Mutating a nanobody against the ComR repressor

Target, the HTH-type transcriptional repressor ComR from Pseudovibrio: MDSDTINFTETFPQSMQEALKASLKVFWRLGVHRTSIDDVCRQSGVSYHFLNENFESKEHLYRTAVMWYLDQYGRQLLSGFAMHSNPVEAIRIALYECIGLFCENDCPHGSLLSVELMEISDTDGVIVREIAHLKEQVHGRIYQKLENCKKRFTSGFNPNELAEFYTEVMIILIKQACDGVDRTNLYNLADASLERLENQPVIH

Starting binder, a 114-residue nanobody (VHH): QVQLVETGGGLVQPGGSLRLSCTASGFDVDKKNMTWYRQAPGKQRELVAVIYGGTDRTNYTDSVRGRFTISRDNTKNMVYLQMNSLKPEDTAVYYCNVRFKNSWGQGTQVTVSS

Predicted complex (target, then binder):
């Protein structure tokens, strides 16, 4: 197993996690480029002493906060695939999680969309690479679910093509959620996308 | 400021029923995904049921589907887990939670034993 992956969640005490979350919300609400550490402290109530003791710069704080958030999001999203052996329901849970995550008041609009939308806020490419990795993991989990049930379907059943499709549906749902599309419409869109999988020919 | 308090656990015979309650404060239960988790002795905490924000849509882990029902009462700001046809493997501490709450309450013990 690859032991080189950093596990931000297991290495941070609760107080650090709350500070990272609070800081990230300020950065994404006000814009990373225009937000100082002083702004973070004023808007979130996080101690200047705490941030100064733990982070070398605004960029260090921001990168750490985003990487922590992506770890939290990825863990929650990827764990949902284990809840259900039925691929339709496993994908539904993952899509609904994305909708909830980006429609709730605690998640900043726009800043965790696709890799493509994050590029302007990531000067050294670390965040872009992590988002690309998460997309690959999502694709892999959907693929695994579909491949595990392939024998119930006719020879035209294509797990890789369907995994690509649902990964893109997830990206679309995230973008629309961040654009303020009504949550009910997003759930309906997710359900409609699943008709493609539900309508796949099965072996009688 | 977010608080979730679980109640309603107890000792019950196999095949019996229990209704768990979760009282929420600091946010509206109708606007967030609300979840029930459980942790059996020596095992990792697992997600059991979810009711999604802004809708009455729900989902369940395979082992409880058809036996458990999650619901909420927006006027009382409460979430429920109706557990029917209980089995010994349902024995666990049950927790109510909401997205990105990184701490857990006391939970409520459910013991299914003859």
């Amino acid at each position: 197993m690859d032991s080189d992956t950093i596990n931000f969640t297991e290495t941070f005490p609760q107080s650090m996690q709350e500070a990272l979350k609070a800081s990230l919300k300020v950065f994404w609400r006000l814009g990373v480029h225009r937000t100082s550490i002083d702004d973070v402290c004023r808007q979130s109530g996080v101690s200047y002493h705490f941030l100064n003791e733990n982070f070398e710069s605004k960029e260090h704080l921001y990168r750490t906060a985003v990487m922590w958030y992506l770890d939290q999001y990825g863990r929650q999203l990827l764990s949902g695939f284990a809840m259900h052996s039925n691929p339709v329901e496993a994908i539904r849970i993952a899509l609904y999680e994305c909708i909830g995550l980006f429609c709730e008041n605690d998640c900043p609009h726009g800043s965790l969309l696709s890799v493509e939308l994050m590029e302007i806020s990531d000067t050294d490419g670390v965040i872009v690479r992590e988002i690309a990795h998460l997309k690959e993991q999502v694709h892999g989990r959907i693929y695994q679910k579909l491949e595990n049930c392939k024998k119930r379907f006719t020879s035209g059943f294509n797990p890789n093509e369907l995994a690509e499709f649902y990964t893109e549906v997830m990206i679309i749902l995230i973008k629309q959620a961040c654009d303020g599309v009504d949550r009910t419409n997003l759930y309906n869109l997710a359900d409609a996308s699943l008709e493609r999988l539900e309508n796949q020919p099965v072996i009688h | 400021q977010v608080q979730l308090v679980e109640t309603g656990g107890g000792l019950v015979q196999p095949g019996g029923s229990l209704r768990l309650s979760c009282t929420a404060s600091g946010f509206d239960v109708d606007k967030k995904n609300m979840t029930w988790y459980r942790q059996a002795p020596g095992k990792q905490r697992e997600l059991v049921a979810v009711i999604y924000g802004g809708t009455d849509r729900t989902n369940y882990t395979d082992s409880v589907r058809g036996r458990f029902t999650i619901s909420r009462d927006n006027t009382k700001n409460m979430v429920y887990l109706q557990m029917n046809s209980l089995k010994p493997e349902d024995t666990a501490v049950y927790y109510c939670n909401v997205r990105f709450k990184n701490s857990w309450g006391q939970g409520t013990q459910v013991t299914v034993s003859s």

The site is a mostly helical surface of ComR. Its Ile93, Tyr96 and Tyr187 face the nanobody's CDR2, its Met83 to Ser85 stretch meets the framework, and its Glu97, Leu101, Glu104 and Arg183 lie against CDR1 and CDR3. Numbering runs sequentially along each chain, without an antibody scheme. Every structure and outcome here is computed, and none is measured. Each round mutates the best design so far, called the baseline, and is compared with it.

Round 1. R57L+N102D. The binder's Arg57 in CDR2 packs against ComR's Tyr96 and Tyr187, hydrogen bonds to Tyr96 and Asn188, and forms a salt bridge with Asp191. Asn102 in CDR3 only grazes the target's Gln17, Trp68 and Gln72. The predicted effect is strongly negative, and no reliable complex emerges. Leucine can supply neither arginine's charge nor its hydrogen bonds, which makes it the likelier cause.

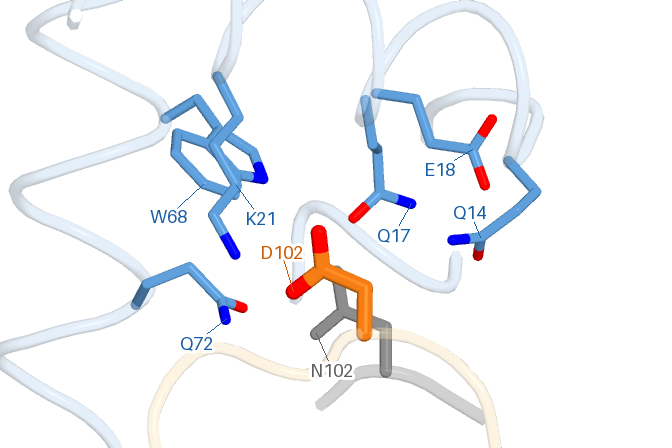
N102D near target Gln17, Trp68 and Gln72, with the old side chain gray, the new one orange and target residues blue. Throughout, dashed lines are the polar contacts of just the one model drawn; the text counts only contacts that most of the models share.

Round 2. N33L+Y52R. The binder's Asn33 in CDR1 hydrogen bonds through its backbone to ComR's Glu104, and Tyr52 in CDR2 rests on the target's Tyr96 and Tyr187. Predicted affinity decreases sharply. The binding mode becomes uncertain, perhaps because a flexible, charged arginine is a poor substitute for a ring lying against other rings.

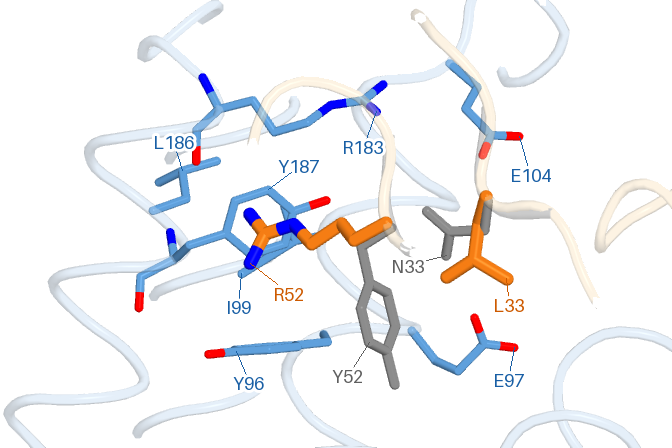
N33L+Y52R laid onto the earlier design's pose, with target Tyr96, Glu104 and Tyr187.

Round 3. N33I+R57N. This replaces the binder's Asn33, whose backbone bonds to ComR's Glu104, and Arg57, the partner of Asp191. The pair is heavily disfavored by the calculation, which cannot place the nanobody with confidence. Asparagine is polar, but it is neutral and probably too short to span the target's tyrosines and reach Asp191.

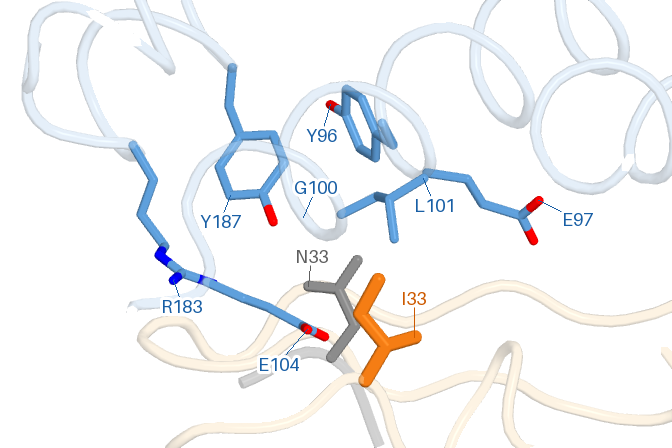
N33I with target Tyr96, Glu104 and Arg183.

Round 4. G53P+R57K. The backbone of the binder's Gly53 in CDR2 hydrogen bonds to ComR's Arg183 and Tyr187, while Arg57 bonds to Tyr96, Asn188 and Asp191. The combination is predicted to diminish binding, and leaves no dependable pose. Lysine keeps the charge but lacks the flat guanidinium group that can stack and donate hydrogen bonds at once. Proline restricts the backbone and has no amide hydrogen, so either mutation could be responsible.

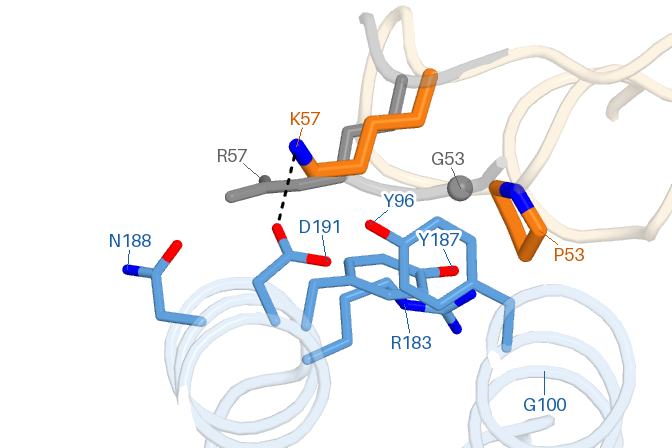
G53P+R57K with target Tyr96, Arg183, Tyr187 and Asp191.

Round 5. R99Y+N102H. In CDR3, the binder's Arg99 lies against ComR's Glu97 and forms a salt bridge with it, while Asn102 skims Gln17, Trp68 and Gln72. The predicted effect is negative. No convincing complex forms, plausibly because tyrosine leaves Glu97 without its positive partner.

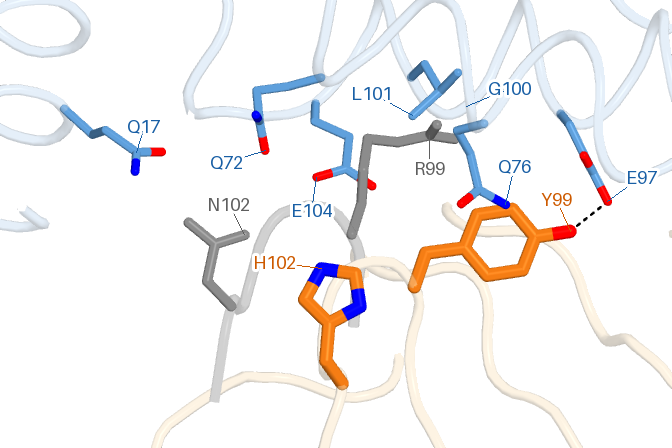
R99Y+N102H with target Gln17, Gln72 and Glu97.

Round 6. R57M+N59G. Both sit in the binder's CDR2, where Arg57 joins ComR's tyrosines to Asp191 and Asn59 leans on Ile93. Predicted affinity falls steeply, with no settled docking position. Methionine mimics arginine's long stem without its charged tip, and glycine removes the side chain next to Ile93. Both losses may contribute.

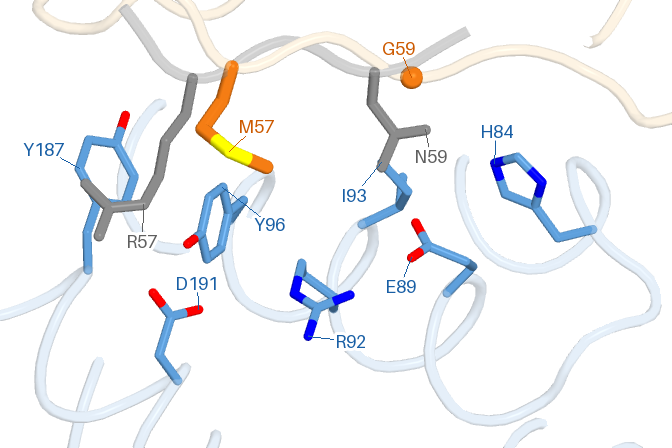
R57M+N59G with target Ile93, Tyr96, Tyr187 and Asp191.

Round 7. R57D+N59K. The same binder residues change: Arg57, paired with ComR's Asp191, and Asn59, touching Ile93. The calculation strongly disfavors the result and again finds no trustworthy pose. In the original arrangement an aspartate would face the negative Asp191, and a lysine at 59 apparently cannot make up for that.

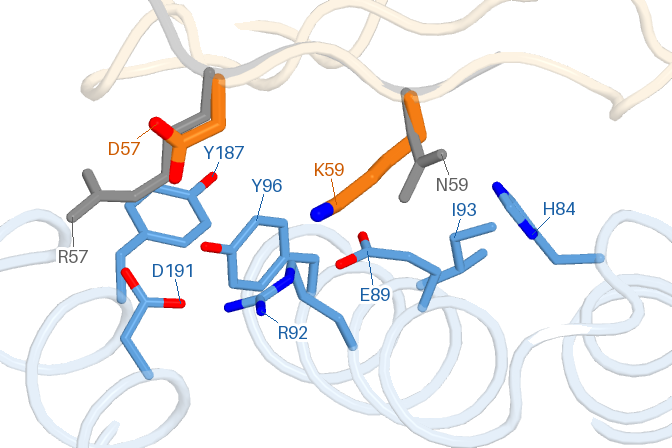
R57D+N59K laid onto the earlier design's pose, with target Ile93, Tyr96 and Asp191.

Round 8. Y52L+F100W. The binder's Tyr52 sits on ComR's Tyr96 and Tyr187, and Phe100 in CDR3 contacts the target's Leu101. These mutations are predicted to diminish binding, and the complex is poorly defined. Leucine is hydrophobic but offers no flat face to the tyrosines, while the larger ring at 100 may also fit badly.

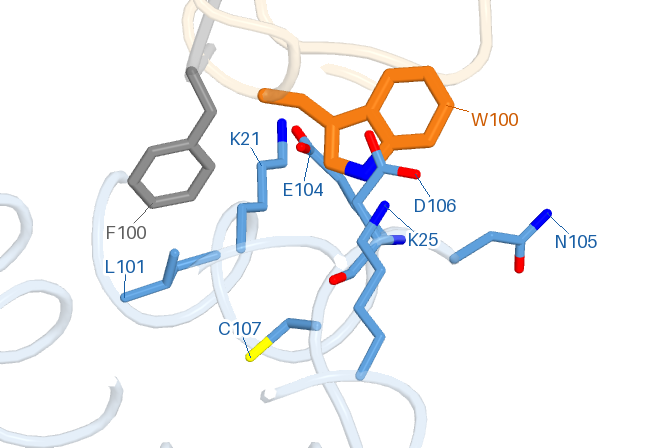
F100W laid onto the earlier design's pose, with target Leu101, Glu104 and Asn105.

Round 9. Y52W+N59S. In CDR2, the binder's Tyr52 touches ComR's Tyr96 and Tyr187, and Asn59 touches Ile93. Predicted affinity increases, and this becomes the baseline. Trp52 keeps both tyrosines and extends to the target's Ile93 and Glu97, while Ser59 still meets Ile93. The broader indole ring probably covers the patch better, though serine may share the credit. In this model the binder's Asn33 bonds to Arg183, and its Phe100 touches Gln76 as well as Leu101.

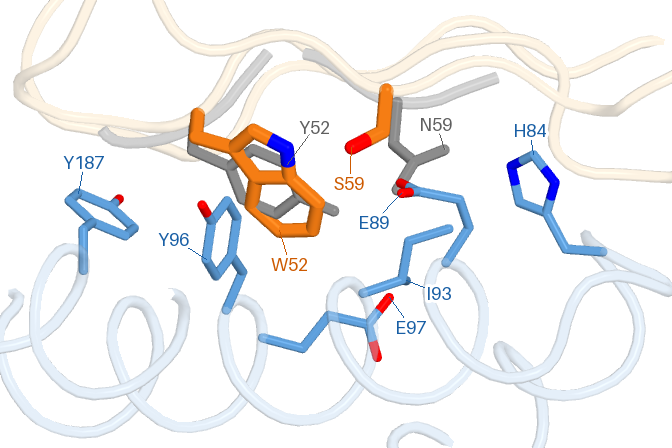
Y52W+N59S with target Ile93, Tyr96, Glu97 and Tyr187.

Round 10. T55Y+N102E. The binder's Thr55 in CDR2 rests against ComR's Tyr187, and Asn102 now has no consistent contact. The predicted effect is strongly negative. Tyr55 still touches Tyr187 and Glu102 brushes Gln72, but the binder's Trp52 loses Tyr187, and its Lys31 and Asn33 lose their hydrogen bonds to Arg183. A bulky ring at 55 may push its neighbors out of position.

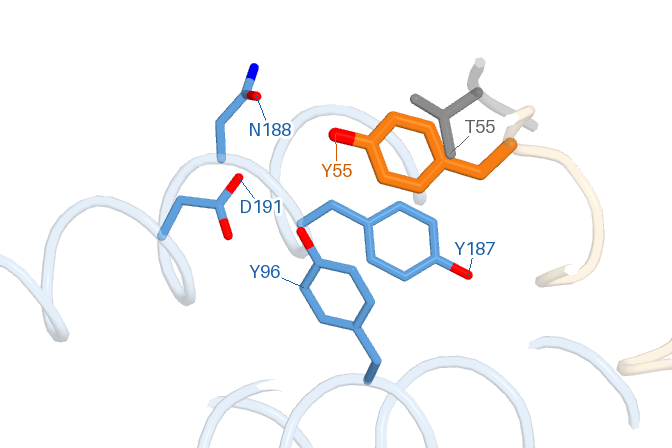
T55Y with target Tyr96, Tyr187, Asn188 and Asp191.

Round 11. T55V+R99K. The binder's Thr55 contacts ComR's Tyr187, and Arg99 pairs with Glu97. Predicted affinity decreases greatly. Val55 and Lys99 keep those contacts, yet the binder's Trp52 and Arg57 both come off Tyr187, and its Thr61 loses a hydrogen bond to the Met83 backbone. Threonine's hydroxyl may help shape CDR2, or arginine may position CDR3 more firmly. The local contacts do not settle it.

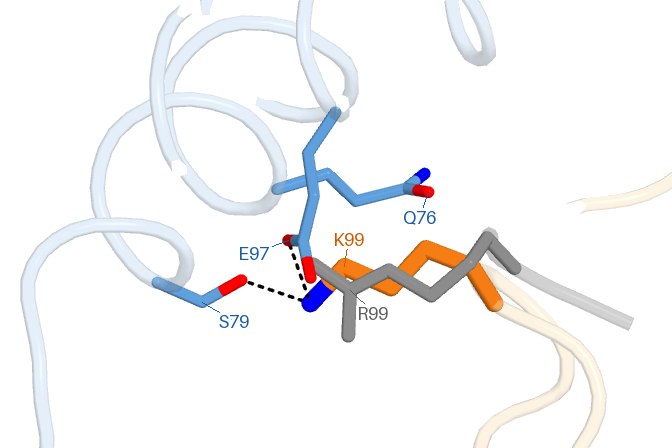
R99K with target Gln76, Ser79 and Glu97.

Round 12. F100D+N102D. In CDR3, the binder's Phe100 packs against ComR's Gln76 and Leu101, while Asn102 has no regular partner. Predicted binding is essentially unchanged, so the baseline stays. Asp100 sits near the like-charged Glu104 of the target, Asp102 remains free, and the binder's Asp62 loses its hydrogen bond to His84. The phenyl ring therefore looks dispensable. N102D being tolerated here also points to R57L as the problem in round 1.

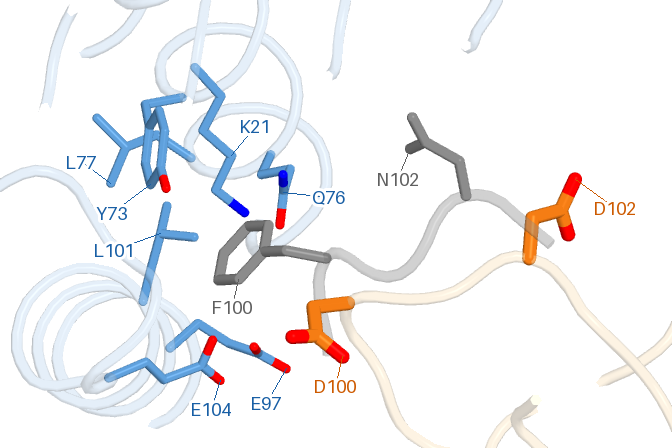
F100D+N102D with target Gln76, Leu101 and Glu104.

Round 13. W52Y+F100G. The binder's Trp52 covers ComR's Ile93, Tyr96, Glu97 and Tyr187, and Phe100 lies on Gln76 and Leu101. This pair is disfavored by the calculation. Tyr52 no longer reaches Ile93, and the new glycine scarcely meets Gln76. Hydrogen bonds also disappear from the binder's Asn33, Tyr60 and Thr61 to the target's Arg183, His84 and Met83, respectively. Since Phe100 seemed expendable in round 12, the smaller ring at 52 is the likelier cause.

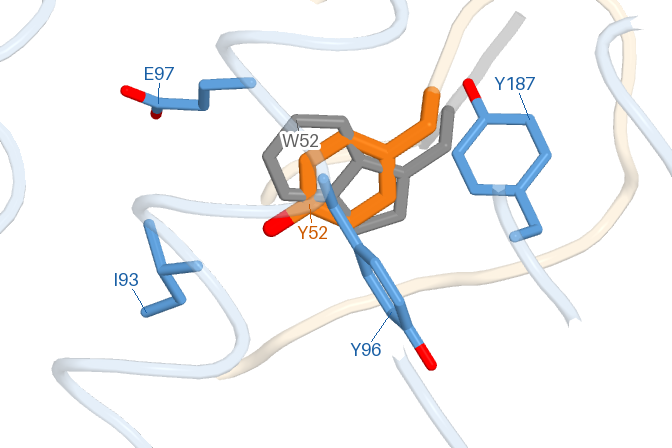
W52Y with target Ile93, Tyr96, Glu97 and Tyr187.

Round 14. T55K+N102L. The binder's Thr55 leans on ComR's Tyr187, and Asn102 makes no lasting contact. Predicted affinity decreases. Lys55 stays on Tyr187, Leu102 packs against the target's Gln14, Gln17, Glu18 and Trp68, and the binder's Phe100 gains contacts with Lys21 and Tyr69. These additions do not explain the decline, but they show that touching more of the target need not improve the prediction.

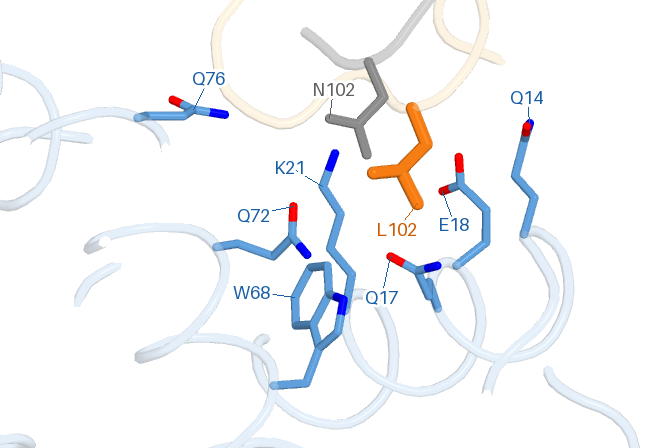
N102L with target Gln14, Gln17, Glu18 and Trp68.

Round 15. W52L+T55F. The binder's Trp52 and Thr55 both contact ComR's Tyr187, with Trp52 also spanning Ile93, Tyr96 and Glu97. The pair is predicted to diminish binding severely, and no credible pose remains. As in round 8, leucine probably covers too little of this patch, and a ring at 55 does not compensate.

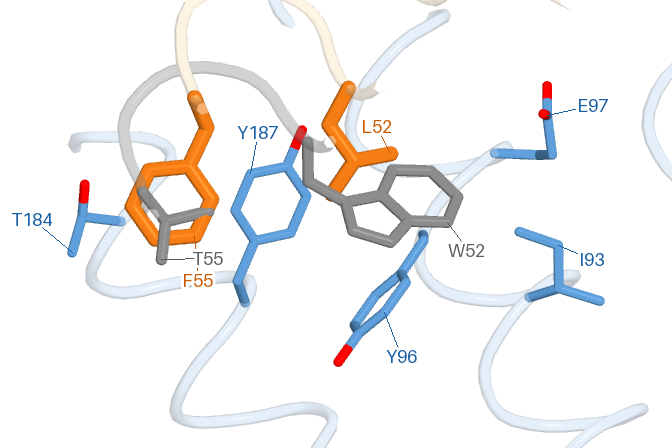
W52L+T55F with target Ile93, Tyr96, Glu97 and Tyr187.

Round 16. N33Y+T55I. The binder's Asn33 hydrogen bonds to ComR's Arg183, and Thr55 touches Tyr187. The predicted effect is very negative, leaving the nanobody's placement unresolved. Tyrosine may be too large for position 33, and isoleucine, like valine earlier, lacks threonine's hydroxyl.

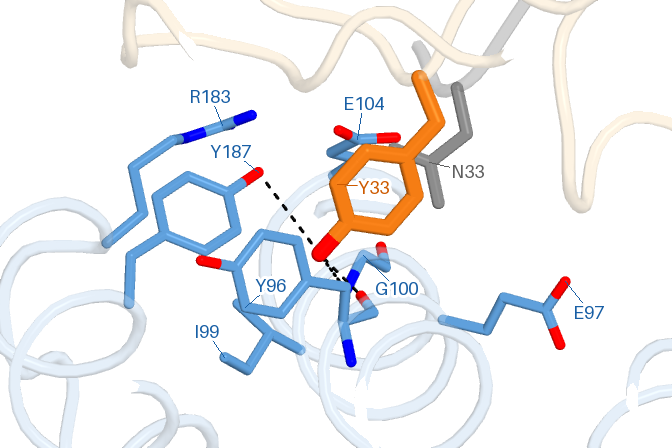
N33Y with target Tyr96, Glu104, Arg183 and Tyr187.

Round 17. N33H+F100G. The binder's Asn33 bonds to ComR's Arg183, and Phe100 rests on Gln76 and Leu101. The calculation favors this pair, which becomes the baseline. His33 hydrogen bonds to the backbone of the target's Tyr96 and Gly100 and packs against that glycine. The binder's own Gly100 only grazes Gln76, and its Tyr60 loses a backbone bond to His84. Histidine is compact and polar, so it may reach backbone groups that suit leucine, isoleucine and tyrosine less well. F100G also appeared in round 13, making His33 the likelier contributor, though neither is tested alone.

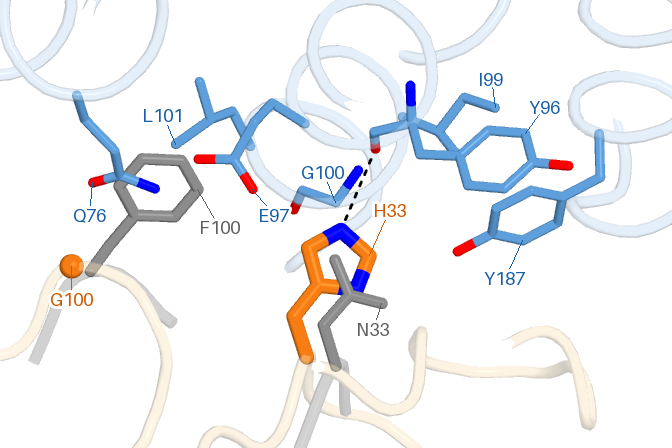
N33H+F100G with target Gln76, Tyr96, Gly100 and Leu101.

Round 18. K31D+K101S. The backbone of the binder's Lys31 in CDR1 hydrogen bonds to ComR's Arg183, while Lys101 in CDR3 has no steady partner. The mutations are predicted to boost binding and are kept. Asp31 hardly touches Arg183 and Ser101 stays free, but the binder's neighboring Asp30 gains a salt bridge and a backbone hydrogen bond with Arg183. The binder's His33 trades the target's Gly100 for the Ile99 backbone, and its Lys32 loses a salt bridge to Glu104. Removing a positive charge near Arg183 may let CDR1 settle differently, although K101S could also contribute.

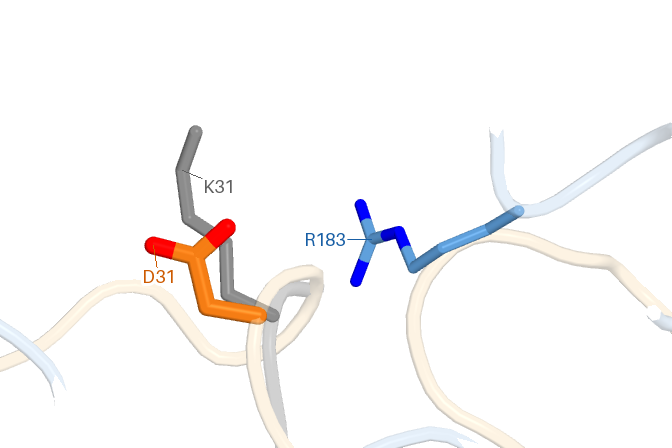
K31D with target Arg183.

The best design is the one from round 18, carrying K31D+N33H+Y52W+N59S+F100G+K101S. Its predicted binding is far better than the start's, and its interface is modelled with confidence.

Final sequence: QVQLVETGGGLVQPGGSLRLSCTASGFDVDDKHMTWYRQAPGKQRELVAVIWGGTDRTSYTDSVRGRFTISRDNTKNMVYLQMNSLKPEDTAVYYCNVRGSNSWGQGTQVTVSS

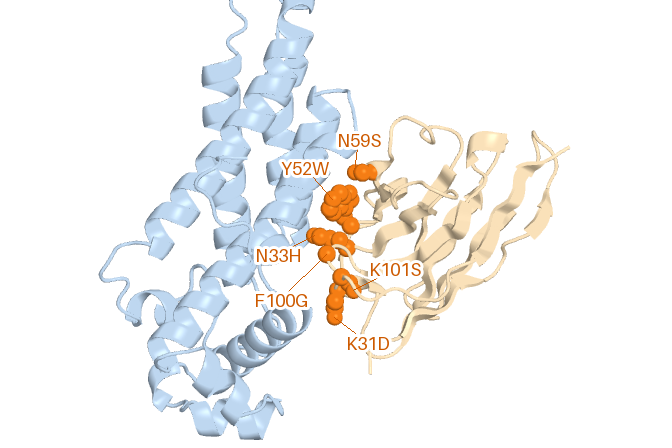
The whole final complex, with ComR pale blue, the binder pale orange and side chains that differ from the start as orange spheres.

The predictions favor a CDR2 built around ComR's Tyr96 and Tyr187. Binder position 52 does best with a broad aromatic ring, tryptophan, that also reaches Ile93 and Glu97. Position 57 favors arginine, which combines packing on the tyrosines with bonds to Asn188 and Asp191. Gly53 and Thr55 are best retained beside Tyr187, and a small serine works at 59 against Ile93.

Around that core, the calculations favor a compact polar histidine at binder position 33 for the target's backbone, an acidic Asp30 and Asp31 near Arg183, and arginine at 99 for Glu97, Gln76 and Ser79. The framework holds the other edge, with binder Leu47 and nearby Val50 on ComR's Met83, and Thr61 and Asp62 hydrogen bonding along Met83 to Ser85. Binder positions 100 and 101 can be small, and added contacts at 102 bring no evident benefit.

The predictions argue against replacing the binder's Arg57, Thr55 or Arg99, even conservatively, against leucine or arginine at 52, and against leucine, isoleucine or tyrosine at 33. Every round changes two residues, so these preferences are inferences from pairs.